# Designing an antibody against a DUF1850 protein

A loop tyrosine, met by both antibody chains, is the landmark of this site on a DUF1850 domain-containing protein from Alphaproteobacteria.

Target sequence: MNVCLLAGVLYTLSWTHSVEKVTWEEDWRVSKGRLVLVEARIQGSGAGMEPGEDAVLKNGFWRWRPKIPPLDRLILTQSYYATDYRLCWLGECHAMSDLAPDAPTVELTACP

Starting antibody Fv: VH: QVQLQQPGAELVKPGASVKLSCKASGYDYPNSYIHWVKQRPGHGLEWIGEIWSLSGYTNYNEKIQKKATLTADKSSSTAFMQLSSLTSEDSAVYYCARWYETIDVYVWGAGTTVTVSS VL: DILLTQSPAILSVSPGERVSFSCRASQSVRVLLHWYQQRTNGSPRLLIKYASLSESGIPSRFSGSGSGTDFTLSINSVESEDIANYYCQQIYKRPLTFGSGTKLEIK

Predicted structure:
């Protein structure tokens, strides 16, 4: 199942890690037909949980910009580490199960 | 590019321990697990366990006699598997593999051949 | 644990033939099943993800299908470089498990 992302729109992908019970958030945008990670955020409360040296703890979340290249797609599995993916844009949030009902995997790509 | 470096071979005596390394290079993206897989000569692939590199959370294959302890050193981007109380049945190739959750990247190391010999 | 049964253990075919590899799970794994190629003295090479999605750089002659408990890897025209062992792996439930493998031989 495919969900496409529009250029010029900031998307927030969020989920809860089912074992660690921490909230993870990622901001994505489209650039030149590829997905670019703008910022990553992991729920945390103190030292020892830093995701990297440049991470900043603010409002209960570690925040940083992971250094990864632009990607052609993301693949979300709804079965083991993250069963509650949500995608938010333009002030509205949607459960991935509502965007792609009964899909065991969801592929996120740039819209044509 | 993402790569996993493993030493090629380890020769050890029965009853000893060995610590196998798996050094990752490439993406600075902590949402990943490092998996370890055993393959004895003439046998298939057996999942040993996994470690979440950020928190050190581990999950082991409970159906296998516990021989392995998984650790990770975030500062060196290296995962380790220590195998203890080695017997000839532990002679195998041990692979590490890294799965980056959501960004759809799977990488396998070339494997370390462990030979347990008196 | 989820048992993956691969059959047959050995496939022996001529170059250019179509070949299919079977993997049956002891319970539903939905589409959370991967296929690997392993050549002699090589590490596992991921071919097909999530039952049917090709990994980057994999020749188009490889394809995967199935869901639930029954899965198939196909090569639509076998080439000599395809001589290898082929393994399925489920990632639906811990412990992660592999099938016993199918060896492909060229006559």
């Amino acid at each position: 199942m495919n969900v496409c992302l529009l250029a010029g729109v900031l998307y927030t992908l969020s989920w809860t890690h089912s074992v660690e019970k921490v909230t993870w958030e990622e901001d994505w945008r489209v650039s030149k037909g590829r997905l670019v990670l703008v910022e990553a955020r992991i729920q945390g409360s103190g030292a020892g949980m830093e995701p990297g040296e440049d991470a900043v703890l603010k409002n209960g979340f570690w925040r940083w910009r992971p250094k990864i290249p632009p990607l052609d797609r993301l693949i979300l599995t709804q079965s083991y580490y993250a069963t509650d993916y949500r995608l938010c844009w333009l002030g509205e949030c949607h459960a991935m199960s509502d965007l792609a009902p009964d899909a065991p995997t969801v592929e996120l790509t740039a819209c044509p | 590019q993402v790569q996993l470096q493993q030493p090629g071979a380890e020769l050890v005596k029965p009853g000893a321990s060995v610590k196998l390394s798996c050094k990752a290079s490439g993406y600075d993206y902590p949402n990943s697990y490092i998996h370890w897989v055993k393959q004895r000569p003439g046998h298939g692939l057996e999942w040993i366990g996994e470690i979440w590199s950020l928190s050190g959370y581990t999950n082991y294959n409970e159906k296998i006699q516990k021989k392995a302890t998984l650790t990770a050193d975030k500062s060196s981007s290296t995962a380790f598997m220590q195998l203890s109380s080695l017997t000839s049945e532990d002679s195998a190739v041990y692979y590490c593999a890294r799965w980056y959750e959501t960004i759809d990247v799977y990488v396998w190391g070339a494997g370390t051949t462990v030979t347990v010999s008196s | 644990d989820i048992l993956l049964t691969q059959s047959p253990a050995i496939l022996s075919v001529s170059p250019g033939e179509r070949v299919s590899f079977s993997c049956r799970a002891s319970q539903s794994v939905r589409v959370l099943l991967h296929w690997y190629q392993q050549r002699t003295n090589g590490s596992p090479r991921l071919l097909i993800k999530y039952a049917s999605l090709s990994e980057s750089g994999i020749p188009s002659r490889f394809s995967g299908s199935g869901s639930g408990t029954d899965f198939t890897l196909s090569i639509n025209s076998v080439e000599s470089e395809d001589i290898a062992n082929y393994y399925c792996q489920q990632i639906y439930k811990r412990p992660l498990t592999f099938g016993s493998g199918t060896k492909l031989e060229i006559k």

Every structure here is computed, and every effect comes from comparing predicted interfaces, not from measurement. H: and L: mark the antibody's heavy and light chains, each numbered sequentially; unprefixed residues belong to the target.

## CDR-H1 and the surrounding loops

What follows from H:Y29G and H:N31S, both in CDR-H1?

Result: The pair is predicted to be strongly deleterious. H:Y29 originally hydrogen-bonds to E26 and lies against L37, P66 and I68, while H:N31 touches W24. The smaller replacements probably leave this surface uncovered, and the candidate cannot be docked reliably.

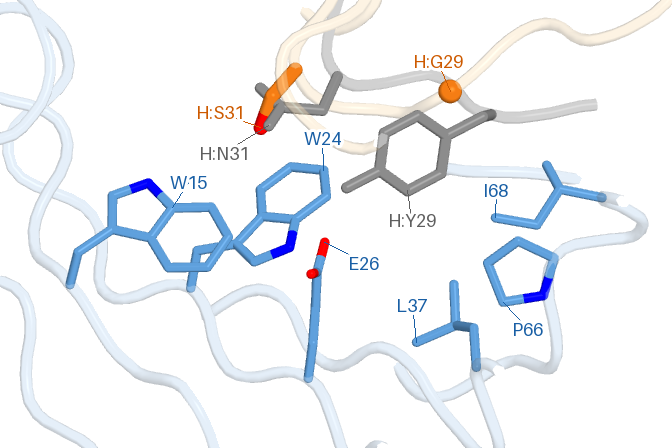
H:Y29G and H:N31S are overlaid on the earlier pose, with old side chains gray, new ones orange and target residues, including W24, E26 and L37, blue. In every panel, a dashed line is a polar contact in that particular model; a bond that most other predictions lack is treated as absent in the text.

How does H:Y29W fare alongside H:S55T in CDR-H2?

Result: This candidate is predicted to be strongly deleterious, and its placement is uncertain. Tryptophan lacks tyrosine's hydroxyl for bonding to E26, and threonine adds a methyl where H:S55 hydrogen-bonds to E20. Either could interfere.

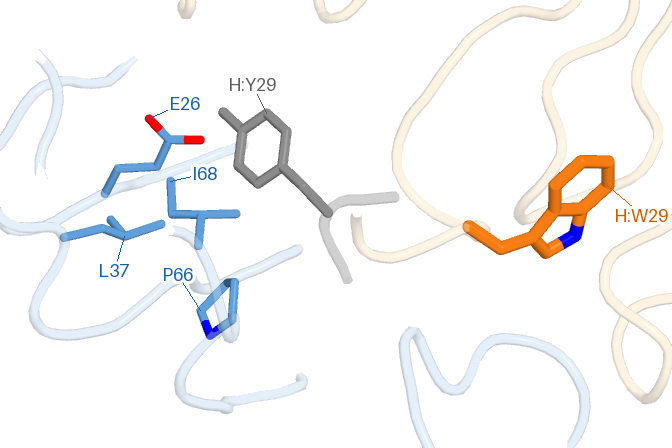
H:Y29W is overlaid on the earlier pose beside E26, L37, P66 and I68.

What does L:R30H do in CDR-L1?

Result: A strongly deleterious effect is predicted. Arginine rests against P104, and the shorter, mostly uncharged histidine may lack the necessary reach. Without a dependable pose, that explanation remains tentative.

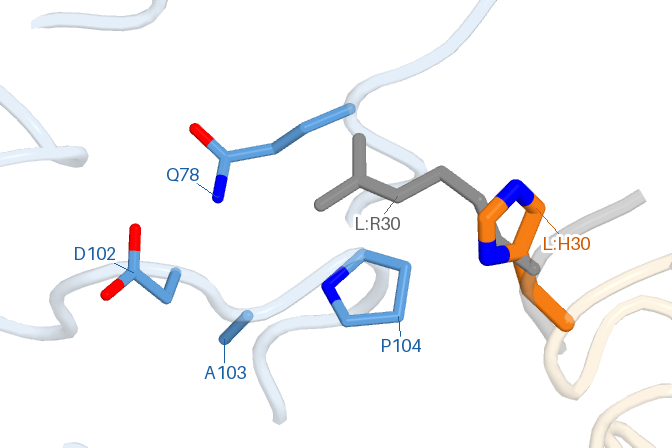
L:R30H appears with Q78, D102, A103 and P104.

What happens with H:Y33N in CDR-H1 and H:I103A in CDR-H3?

Result: Together they are predicted to be strongly deleterious. H:Y33 leans on Y81, and H:I103 sits among the hydrophobic W28, L71 and L74. Both mutations remove nonpolar surface, perhaps explaining why no convincing complex emerges.

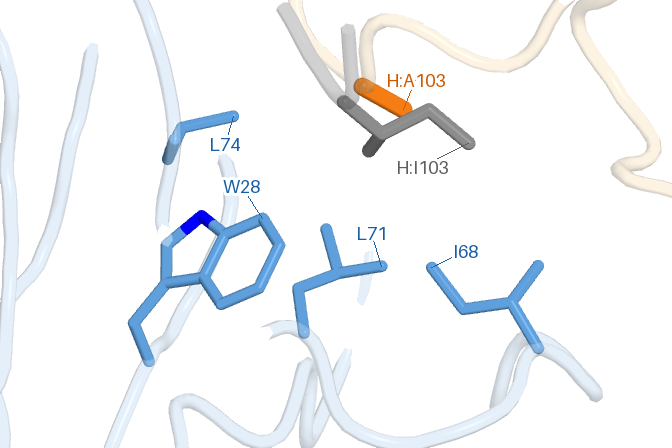
H:I103A is shown among W28, I68, L71 and L74.

How do H:D28G and H:Y33I affect CDR-H1?

Result: The prediction is strongly deleterious, with no trustworthy pose. H:D28 makes a main-chain hydrogen bond with K67, which glycine could keep, though it may loosen the loop. Isoleucine also removes an aromatic partner of Y81, so the cause is unresolved.

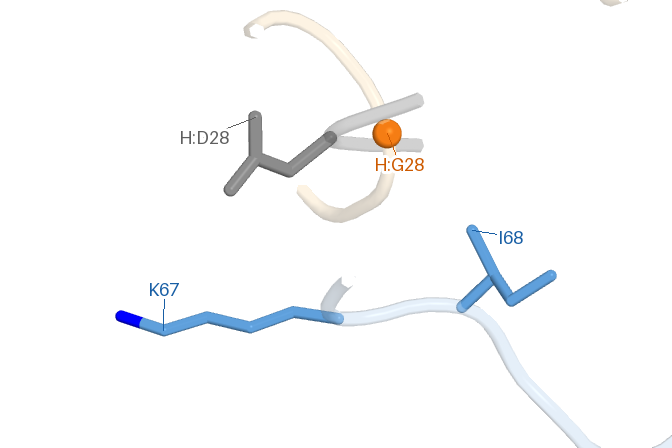
H:D28G is drawn beside K67 and I68.

What does H:Y29W do alone?

Result: By itself it is predicted to be strongly deleterious, so H:S55T is not needed to explain the earlier loss. The new contacts are uncertain, but tyrosine's size and hydroxyl plausibly suit the space between E26, L37 and I68 better than a bulkier indole.

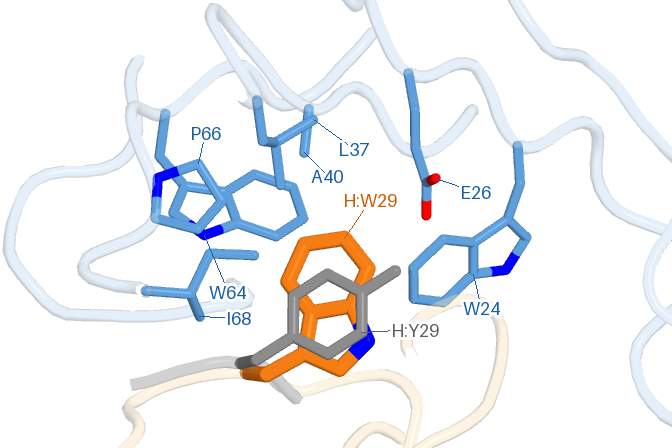
H:Y29W appears with neighbors including W24, E26, L37 and I68.

## CDR-L2 and the I75 strand

What comes of L:L53I in CDR-L2?

Result: The mutation is predicted to be beneficial and gives a new running best. Leucine only grazes R73 and I75, whereas isoleucine settles against I75 and T105, perhaps because branching nearer the backbone suits these strands. Elsewhere, contacts form with E20, S79 and Y81, while H:D104 loses its salt bridge to R73 and H:T102 its backbone bond to I75.

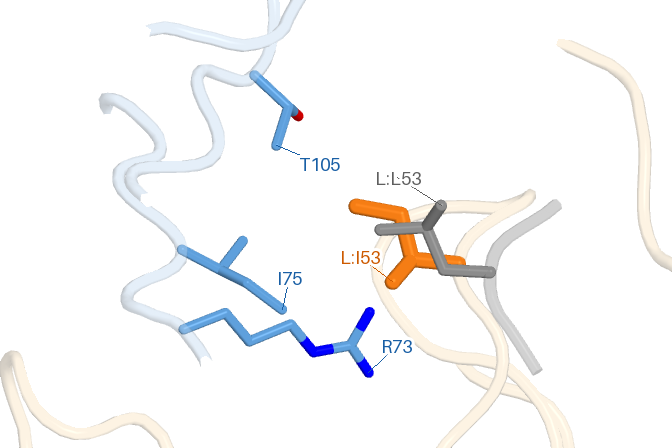
L:L53I is shown with R73, I75 and T105.

## Around H17, E20 and Y81

What is the effect of H:W52Y in CDR-H2 with L:L96F in CDR-L3?

Result: The combination is predicted to be neutral and is not kept. Tyrosine preserves tryptophan's hydrogen bond to H17 and its contact with V19 and E20, but misses W24. Phenylalanine meets Y81 more fully than leucine does, so the changes may offset each other.

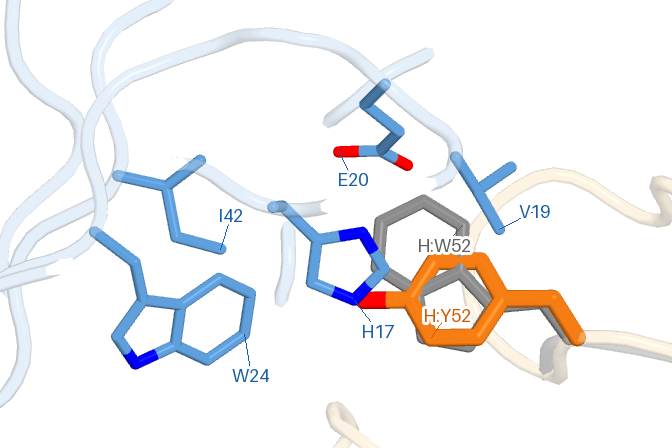
H:W52Y is drawn with H17, V19, E20 and W24.

And if H:W52Y comes with L:R94P in CDR-L3?

Result: This pairing is predicted to be strongly beneficial, and both mutations enter the running best. H:Y52 keeps the H17 bond and E20 contact but gives up V19 and W24. Proline lies against Y80, as arginine does before it. The contacts do not explain the gain; proline may stiffen the loop, but it is not tested alone.

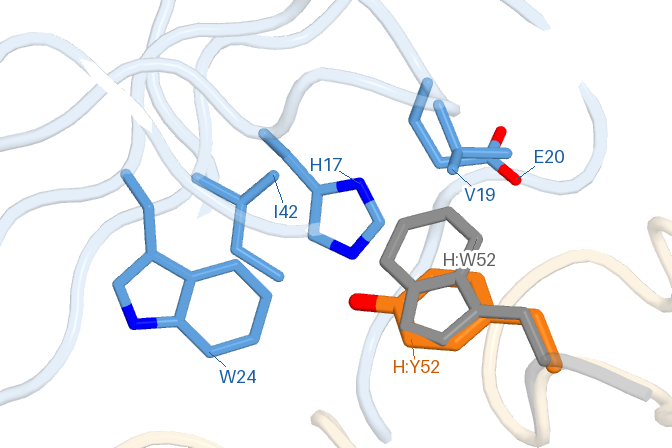
H:W52Y appears beside H17, V19, E20 and W24.

How does the design respond to H:Y57D in CDR-H2 and H:E101I in CDR-H3?

Result: A beneficial effect is predicted, and both are carried forward. Isoleucine retains glutamate's contact with Y81, offering the ring a nonpolar neighbor. Aspartate trades tyrosine's V19 contact for a position near the like-charged E20, and H:Y52 loses its H17 hydrogen bond. Better chemistry at Y81 may outweigh those costs, although neither mutation is isolated.

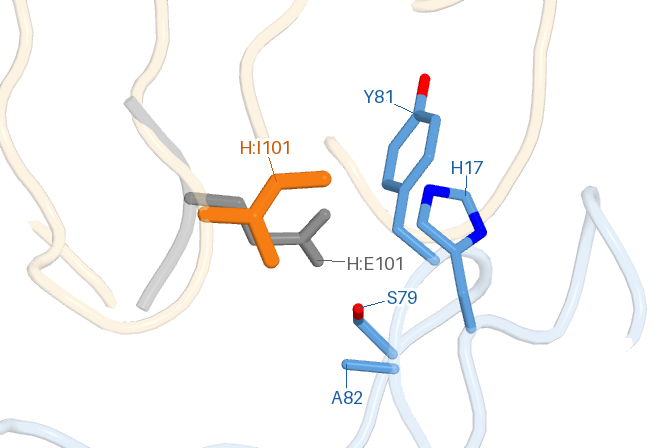
H:E101I is shown with H17, S79, Y81 and A82.

What do H:D28Y in CDR-H1 and L:P94Y in CDR-L3 bring?

Result: They are predicted to be strongly deleterious. H:Y28 abandons the backbone bond with K67 and bonds to the backbone of P51 instead, while H:I103 loses L74. L:Y94 still touches Y80. A displaced CDR-H1, the loss of proline's rigidity, or both could be responsible.

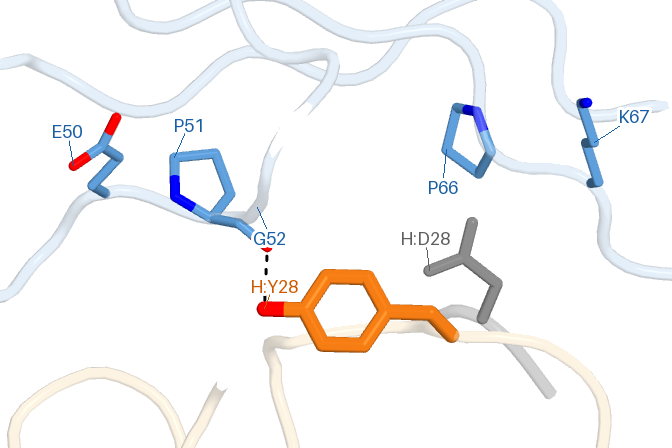
H:D28Y is drawn with E50, P51, P66 and K67.

What about H:Y33W in CDR-H1 with L:L96I in CDR-L3?

Result: This candidate is predicted to be deleterious. Tryptophan keeps Y81 but exchanges H17 for V19, and H:D57 parts from E20. Isoleucine, like leucine, merely brushes Y81. The larger ring may fit less well, though the pairing prevents firm blame.

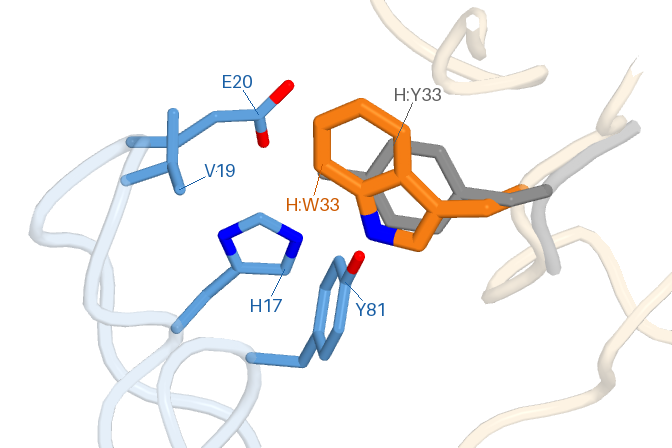
H:Y33W appears among H17, V19, E20 and Y81.

How does the reversion H:D57Y fare with L:R30L in CDR-L1?

Result: The predicted effect is deleterious. Tyrosine returns to V19 and removes the charge opposition at E20. However, L:R30 hydrogen-bonds to the backbone of Q78 in the running best, and leucine finds no lasting contact. Together with L:R30H, this suggests that arginine's long polar side chain matters.

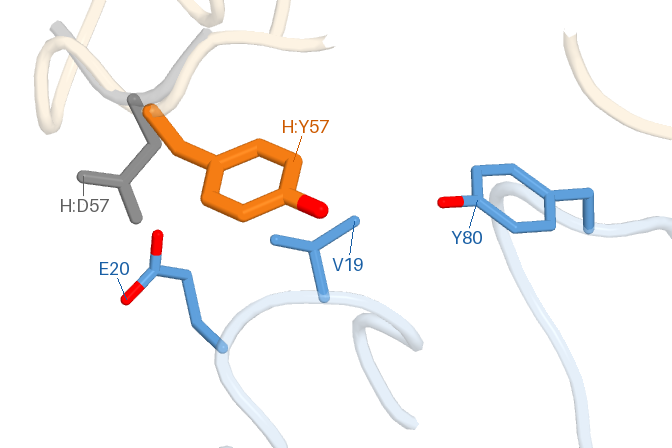
H:D57Y is shown beside V19, E20 and Y80.

What follows from H:Y52N in CDR-H2 and H:I101V in CDR-H3?

Result: The two are predicted to be deleterious together. Asparagine hydrogen-bonds to H17 but loses the ring's packing against H17 and E20, and valine no longer holds Y81. A new hydrogen bond apparently cannot repay the lost surface.

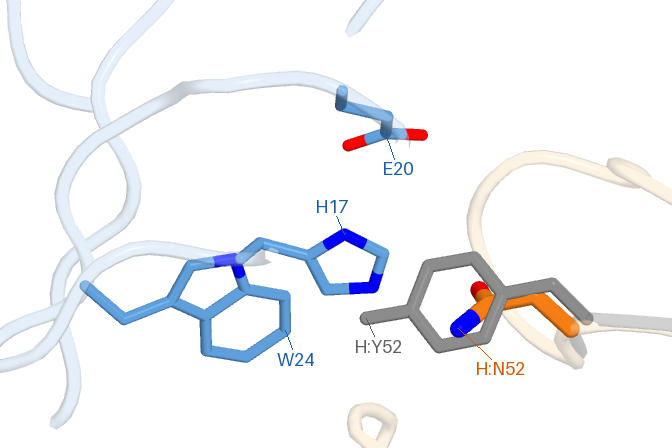
H:Y52N is drawn with H17, E20 and W24.

## The R73 edge

Does L:S56T in CDR-L2 change the picture?

Result: It is predicted to be neutral, leaving the running best unchanged. Serine and threonine both only skim R73, so the extra methyl probably has little to engage.

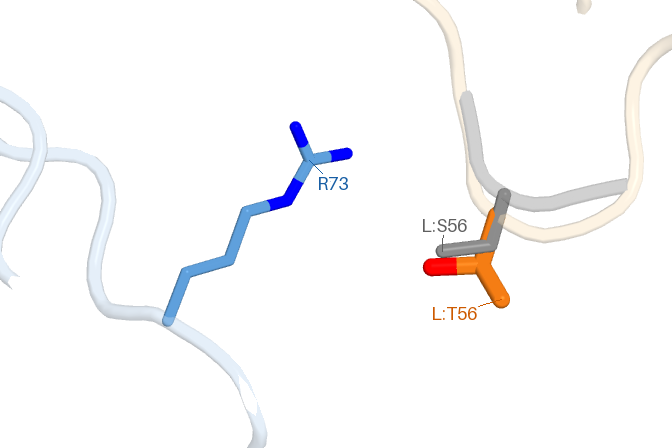
L:S56T appears beside R73.

What does the neighboring L:E55Q do?

Result: The prediction is neutral, and the mutation is not kept. Neither glutamate nor glutamine makes much contact with R73, suggesting that this charge matters little. Packing shifts around H:Y29, and H:I101 loses Y81, with no clear net effect.

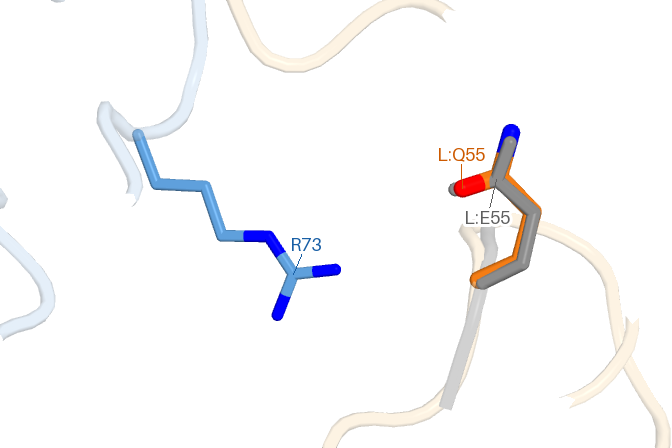
L:E55Q is shown near R73.

## The whole interface

The overall best carries H:W52Y, H:Y57D, H:E101I, L:L53I and L:R94P. Its interface is confidently modelled and predicted to be much better than the starting one.

Final antibody Fv: VH: QVQLQQPGAELVKPGASVKLSCKASGYDYPNSYIHWVKQRPGHGLEWIGEIYSLSGDTNYNEKIQKKATLTADKSSSTAFMQLSSLTSEDSAVYYCARWYITIDVYVWGAGTTVTVSS VL: DILLTQSPAILSVSPGERVSFSCRASQSVRVLLHWYQQRTNGSPRLLIKYASISESGIPSRFSGSGSGTDFTLSINSVESEDIANYYCQQIYKPPLTFGSGTKLEIK

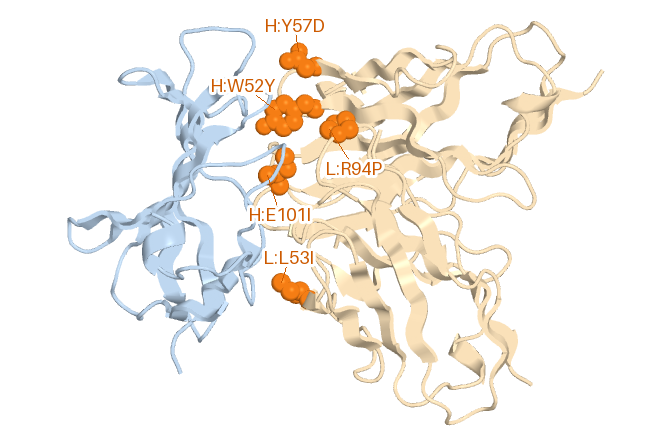
The final complex shows the target in pale blue and the antibody in pale orange, with mutated side chains as orange spheres.

The predictions most directly favor tyrosine at H:29 against E26, L37 and I68, arginine at L:30 near Q78, and isoleucine at L:53 against I75 and T105.

Paired mutations give more tentative support to tyrosine at H:33 and isoleucine at H:101 around Y81, an aromatic ring at H:52 beside H17, and proline at L:94 against Y80. They also favor keeping H:I103 in the hydrophobic patch at W28 and preserving the backbone bond between H:D28 and K67. H:D57 is tolerated near E20, but its own value is unproven.

The predictions discourage shrinking the packed heavy-chain side chains, placing tryptophan at H:29 or H:33, and replacing L:R30. Conservative mutations at the R73 edge appear to offer little.